Target, the signature region of a SusC/RagA-subfamily TonB-dependent outer membrane receptor from Flavobacteriales: MKSTFIAILLITANLCFGQKHDKIEVGFKTESDDWISDLEKIDSKEKQINFIVEKVKHDSIIKLENVSDTIVIKVNKNENVNDAIIRQSNKFKCKILFVLYQNKTGYILDLNKYPIFSDVLKYFNNETIKSIEILKDENATSLYGSQAICGAVILNSDDKKLIKLIRKSIKKQKPPANSG

Starting design, a 75-residue minibinder: SLSLAERFERDTKLGIEGLKEIIEELKRRGFDPSESTFYIFVTRSGEIDFEIETPDPEIYRVFMQEAEKWKRENL

Structure prediction before any mutation:
């Protein structure tokens, strides 16, 4: 005698609609939060400085920019939307603001704007960097505005040689404002 | 409450899902979107917009109609 196959489907279908998603990470905030969490887990200032310096260099290599006012995603002909998102994943990366703070003056460590800072970063070490501050969310944006939307990392220094090197590097990259 | 970065990320995800829904609706109506290029625009202020480049003026009209409908229902 053949059993009927029909009666049980309707009730279980209503209850078992859970979907497991392999989520494409559109997560410029999540990625920066993960990096900051990794920085916070490092147990020595010397290792933290190295981790920060490597991040500043990496952001330059991938030409990471601040989050623009508009994200534009293009899906080419014959391209799946998910594939287009993966191809453009750099648009969803988030730039952490790195600041060298000395004597009430902040210098933004951006190797895209100031390539000469790559040489100055060689002098960042446990002796020249006094302390590291990490600012998140509204604590960062209240001080630095939208450029710190993904967080800010402040390297405090009172090392006079490092101050001089930074100022000299900035002047070298810009034409003199006055000719007199 | 959501930070500005969290809202921007949420809106980007919403726009991606919106475009998928619009493309599926084109397919359900019998259109072939394979020769079309699609765009999503997401602004920091929370605006989500869609554009299309297509050789088919009927696909263009339906896409823009569905995009405006989606924006009314979701924004």
């Amino acid at each position: 005698m053949k059993s009927t196959f029909i009666a049980i489907l309707l009730i279980t279908a209503n209850l078992c609609f859970g979907q497991k998603h392999d989520k494409i990470e559109v997560g410029f905030k999540t990625e920066s939060d993960d990096w900051i969490s990794d920085l916070e887990k490092i147990d020595s200032k010397e290792k933290q400085i190295n981790f920060i310096v490597e991040k500043v260099k990496h952001d330059s290599i991938i030409k990471l920019e601040n989050v623009s006012d508009t994200i534009v995603i293009k899906v080419n002909k014959n391209e799946n939307v998910n594939d287009a998102i993966i191809r453009q994943s750099n648009k969803f990366k988030c730039k952490i603001l790195f600041v060298l703070y000395q004597n009430k003056t902040g210098y933004i460590l951006d190797l895209n704007k100031y390539p000469i800072f790559s040489d100055v970063l060689k002098y960042f070490n446990n002796e020249t960097i006094k302390s590291i501050e990490i600012l998140k969310d509204e604590n960062a944006t209240s001080l630095y505005g939208s450029q710190a939307i993904c967080g800010a990392v402040i390297l405090n220094s009172d090392d006079k040689k490092l101050i001089k090197l930074i100022r000299k590097s900035i002047k070298k990259q810009k034409p003199p404002a006055n000719s007199g | 409450s959501l930070s500005l970065a969290e809202r921007f990320e949420r809106d980007t995800k919403l726009g991606i899902e919106g475009l998928k829904e619009i493309i599926e609706e084109l397919k359900r109506r019998g259109f072939d979107p394979s020769e079309s290029t699609f765009y999503i625009f997401v602004t920091r202020s929370g605006e989500i917009d869609f554009e299309i480049e297509t050789p088919d003026p009927e696909i263009y009209r339906v896409f823009m109609q569905e995009a405006e409908k989606w924006k009314r229902e979701n924004l």

The site centers on the target's T70–V75 strand, which pairs with the binder's first strand. The binder's first helix lies alongside, reaching the target's V26–K29 loop, helical residues V81, N82, I85 and F92, and loop residue I149. All structures and binding effects here are computed estimates that await experimental testing. Each variant is built on the incumbent, the best design so far, and mutations always refer to the binder.

## Variant 1

Problem: In the binder's helix, E9 meets the target's V26–K29 loop, while K20 touches target V81 and hydrogen-bonds to N82. Loop residue E35 grazes target K77 and N78. What do E9D, K20E and E35K do together?

Solution: They are predicted to be harmless, and the incumbent stays. D9 hydrogen-bonds to the target backbone at F28 and K29, while E20 loses the N82 bond. Opposing effects may cancel.

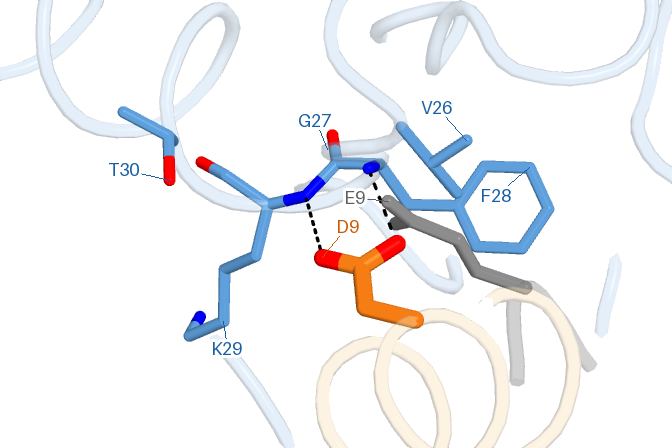
E9D beside target V26–T30, with the old side chain gray, the new one orange and target residues blue. Each close-up shows one of several predicted models, with close polar atoms joined by dashes; the text counts only contacts that most of the models share.

## Variant 2

Problem: Binder helix residue L19 brushes target V75 and V81, and K20 bonds to target N82. Loop residue R44 forms a salt bridge with target D69 and a hydrogen bond with S146. How do L19F, K20V and R44H fare?

Solution: The variant is level by the score and is not kept. F19 rests against target V75 and V81, and H44 bonds to target S68 and D69 and touches I149. These gains may offset losses, including the salt bridge and N82 bond.

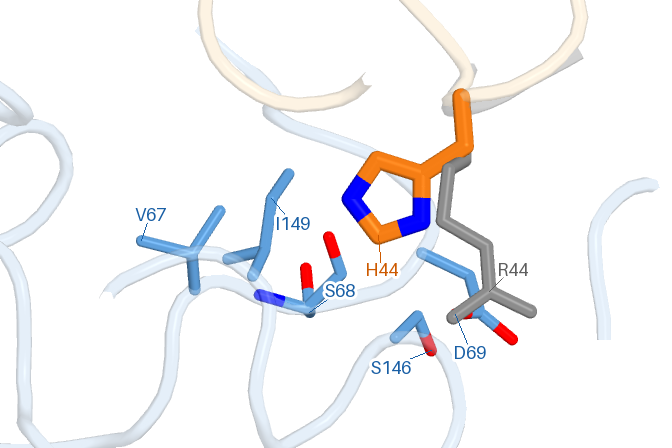
R44H near target S68, D69 and I149, with the old binder overlaid on the new pose.

## Variant 3

Problem: What if K20E alone reverses the charge beside target V81 and N82?

Solution: This is predicted to be harmful. E20 still touches target V81 but no longer bonds to N82. That bond probably matters, and companion mutations may have masked its loss earlier.

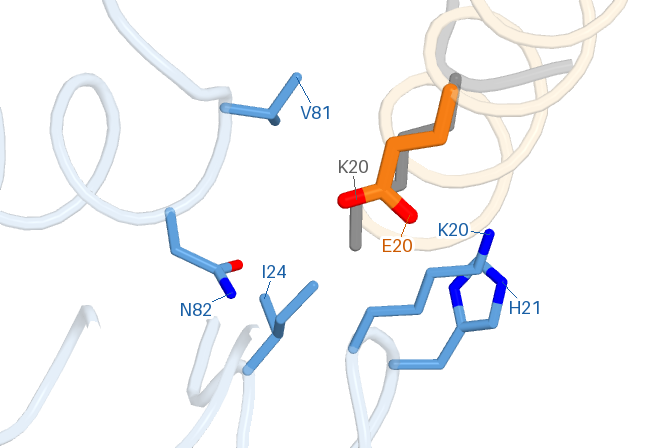
Binder K20E near target H21, I24, V81 and N82.

## Variant 4

Problem: On the binder's helix, F8 nestles against target F28, V67 and I71, and I23 skims target V81. R44 pairs with target D69. What follows from F8H, I23R and R44E?

Solution: The result is far inferior by the score, with no reliable binding arrangement. Polar groups on hydrophobic surfaces and an acid beside target D69 are plausible causes, but neither is tested alone.

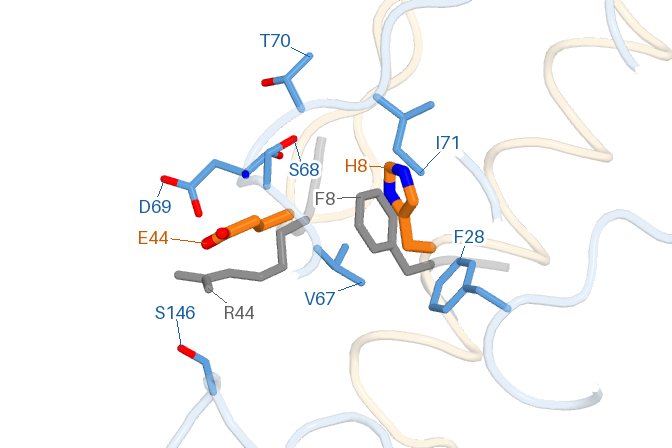
F8H and R44E overlaid on the incumbent's pose, near target F28, D69 and I71.

## Variant 5

Problem: Binder loop residue S3 lightly contacts target K29 and D137, strand residue T37 lies against target K74, and R44 bridges to target D69. What do you expect of S3H, T37R and R44Y?

Solution: Together they are predicted to be very harmful, and the binder cannot be placed confidently. R37 might repel target K74, or Y44 might fit poorly.

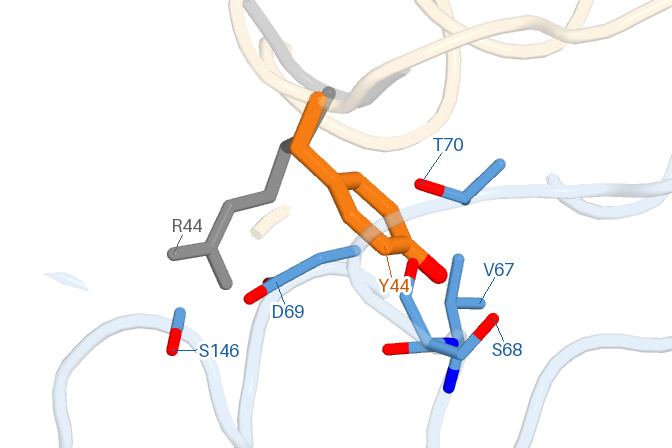
R44Y overlaid on the incumbent's pose, near target D69 and S146.

## Variant 6

Problem: F8L replaces the ring that meets target F28, V67 and I71 with a smaller hydrophobic group. Does it matter?

Solution: It is predicted to be harmless, leaving the incumbent in place. L8 only grazes target F28 and I149, binder T43 gains contact with target T70, and binder R44 loses its salt bridge. The ring appears dispensable.

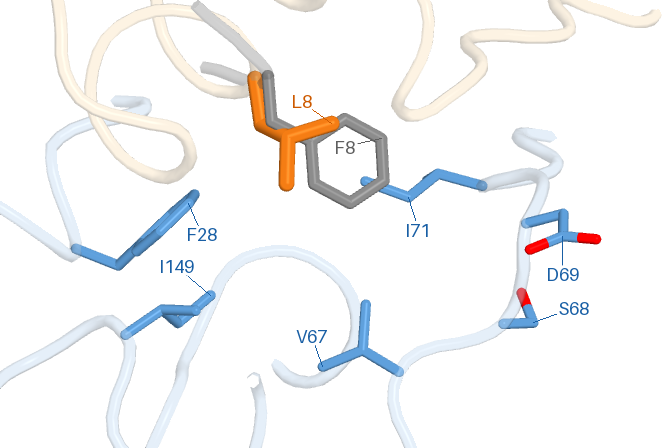
F8L near target F28, V67, I71 and I149.

## Variant 7

Problem: Binder strand residue T43 hardly reaches target D69 and T70. What does T43F do?

Solution: The variant is inferior by the score. F43 leans on target T70, while binder F8 loses target V67 and binder E9 trades target V26 and G27 for a bond to T30. The bulky ring may shift the binder's seating.

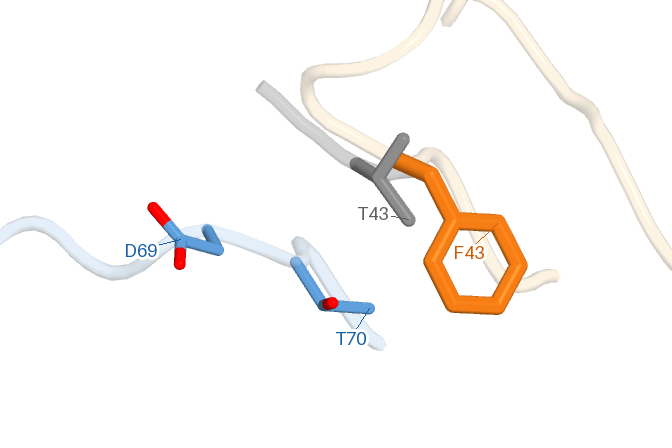
T43F beside target D69 and T70.

## Variant 8

Problem: Binder helix residue I16 touches target I73 and I85. Strand residues F38 and V42 pair with the target backbone at V75 and I71, respectively. How do I16D, F38L and V42A turn out?

Solution: They are predicted to be severely harmful, and no dependable pose emerges. Burying aspartate among isoleucines is probably costly, though shrinking the strand's side chains could also contribute.

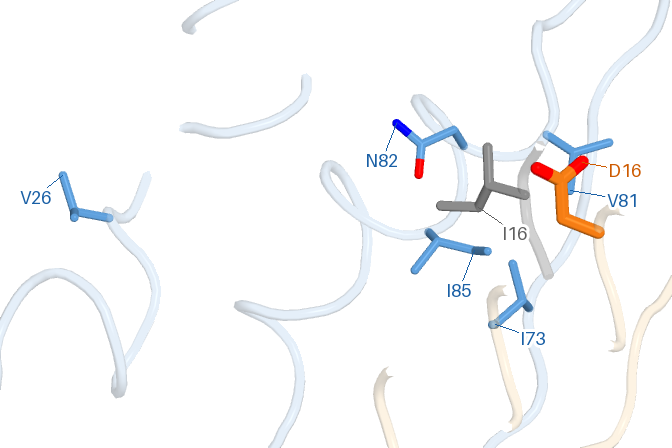
I16D near target I73, V81 and I85.

## Variant 9

Problem: Besides bonding through its backbone, binder F38 presses against target V75. What happens with F38S?

Solution: By the score it is inferior, and its placement is uncertain. Serine can make the same backbone bond, so lost hydrophobic bulk is the likelier cause.

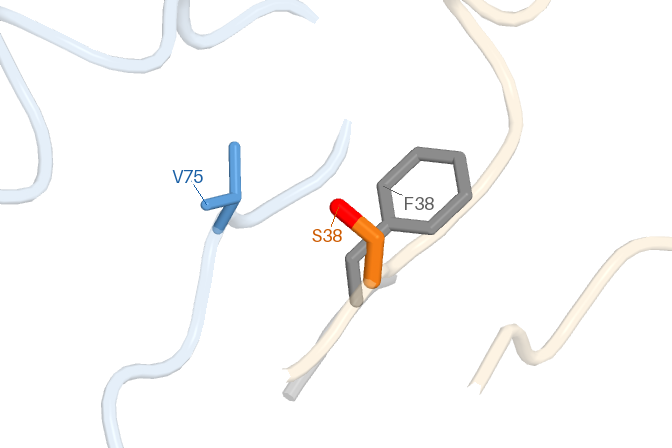
F38S beside target V75.

## Variant 10

Problem: Binder F8 contacts target F28, V67 and I71, T37 meets target K74, and R44 bonds to target D69 and S146. What comes of F8L, T37I and R44L?

Solution: The combination is predicted to be helpful and becomes the incumbent. L8 contacts target F28 and I149, and I37 spans target K74 and K77. L44 keeps the backbone bond to target D69 and rests against S146 and I149. Binder S3 and L4 gain bonds to target D33 and D137, while binder A5 and I16 lose some packing. Better nonpolar fit may explain the gain, but no single mutation can be credited.

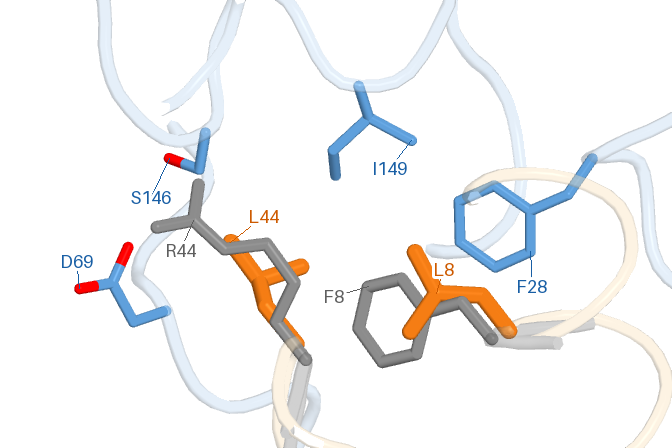
R44L and F8L near target F28, D69, S146 and I149, with the old binder overlaid on the new pose.

## Variant 11

Problem: Binder E9 now only brushes target V26 and F28. What does shortening it with E9D do?

Solution: The variant is superior by the score, so E9D is carried forward. D9 settles against target G27. The shorter acid may suit this loop better, and may have offset K20E in variant 1.

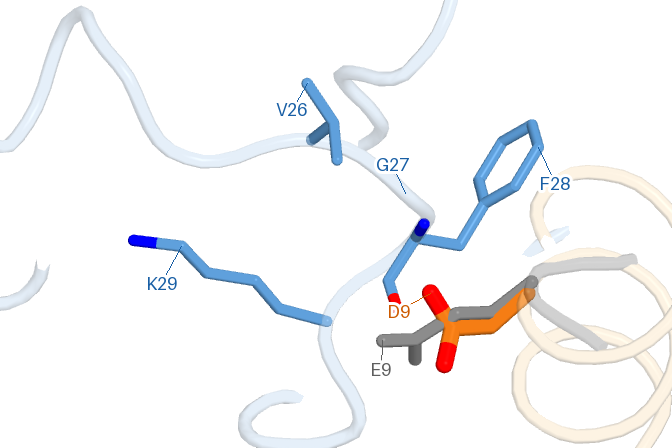
E9D beside target V26, G27, F28 and K29.

## Variant 12

Problem: Binder K20 bonds to target N82, V42 pairs with target I71, and T43 skims target D69 and T70. What about K20E, V42I and T43F?

Solution: This set is predicted to be strongly harmful. I42 keeps its backbone bond and F43 meets target T70, but bonds to target N82, D33 and D137 vanish, despite new contacts with K29. The penalties seen separately for K20E and T43F probably accumulate.

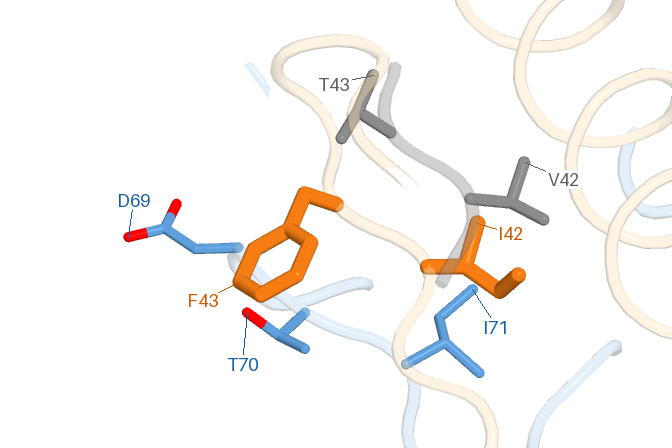
V42I and T43F beside target D69, T70 and I71.

## Variant 13

Problem: Binder E35 now forms a salt bridge with target K77. What if E35K accompanies V42I and T43F, which face target D69–I71?

Solution: The outcome is inferior by the score. K35 loses the bridge, I42 keeps its backbone bond, and F43 touches target T70. Either the charge reversal or the bulkier strand could be responsible.

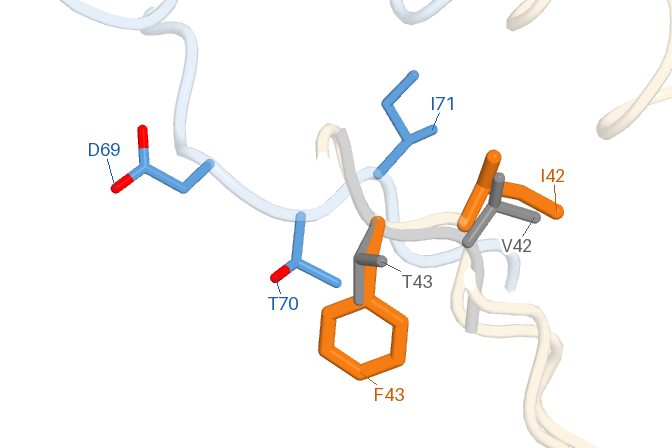
V42I and T43F along target D69–I71.

## Variant 14

Problem: Binder helix residue E17 has no lasting contact with the target. How does E17K fare?

Solution: It is predicted to be harmless and is not adopted. K17 also finds no steady partner, which probably explains the tolerance.

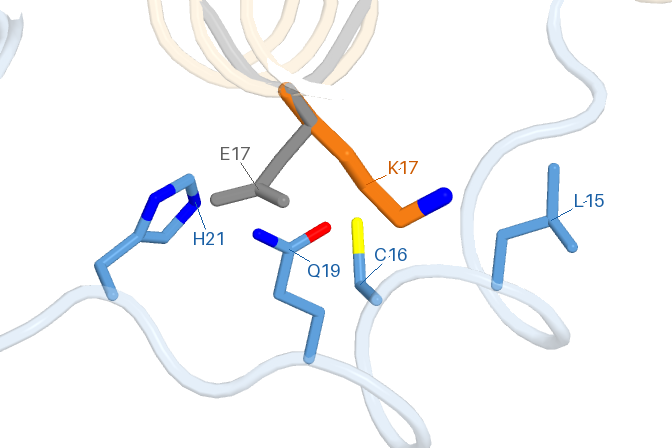
E17K with target L15, C16, Q19 and H21, the old binder overlaid on the new pose.

## Variant 15

Problem: F38Y adds a hydroxyl to the binder ring lying against target V75. What is the effect?

Solution: It is predicted to be harmful. Y38 keeps the packing and backbone bond, and binder S34 gains packing against target N78, so the contacts do not explain the decline.

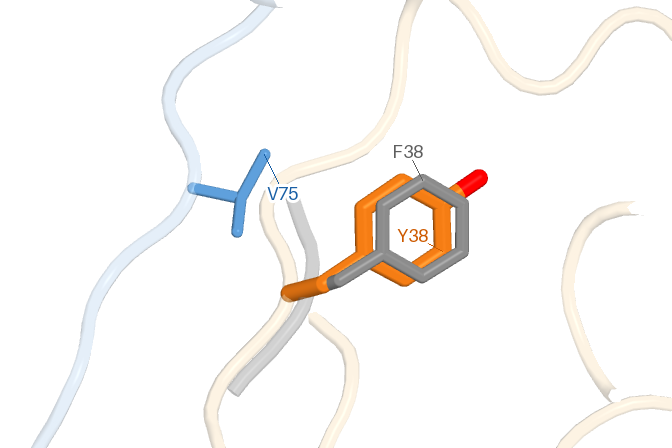
F38Y beside target V75.

## What the predictions favor

The overall best is variant 11, which carries F8L, E9D, T37I and R44L. It is far superior to the start by the score, with a confidently predicted interface.

Final sequence: SLSLAERLDRDTKLGIEGLKEIIEELKRRGFDPSESIFYIFVTLSGEIDFEIETPDPEIYRVFMQEAEKWKRENL

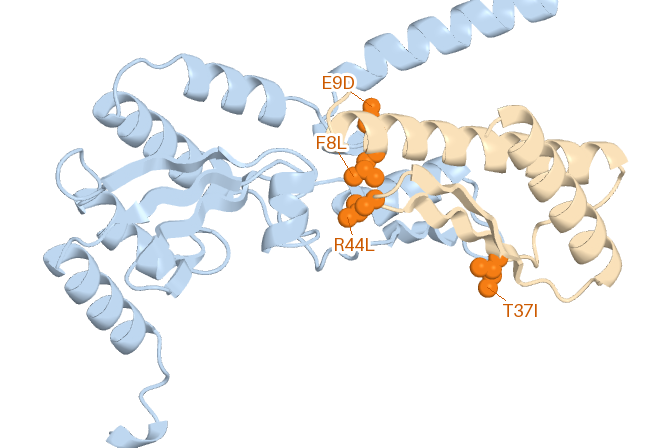
The final complex, with the target pale blue, the binder pale orange and side chains that differ from the start as orange spheres.

The predictions favor a binder that pairs its backbone with target D69–N78 through positions 34, 38, 40, 42 and 44, while Y39 and F41 cover target K74, V72 and T70. Phenylalanine is preferred at binder position 38. Leucines at 8 and 44, beside target I149, are favored in combination with isoleucine at 37, and binder I16 supplies hydrophobic contact with target I85.

Among polar positions, the favored binder has a short acid at 9 by target G27, lysine at 20 for target N82, and glutamate at 35 for target K77. The predictions argue against serine or tyrosine at 38, phenylalanine at 43 and glutamate at 20. Less certainly, because these appear only in combinations, they discourage acids at 16 or 44 and positive charges facing target K74 and K77.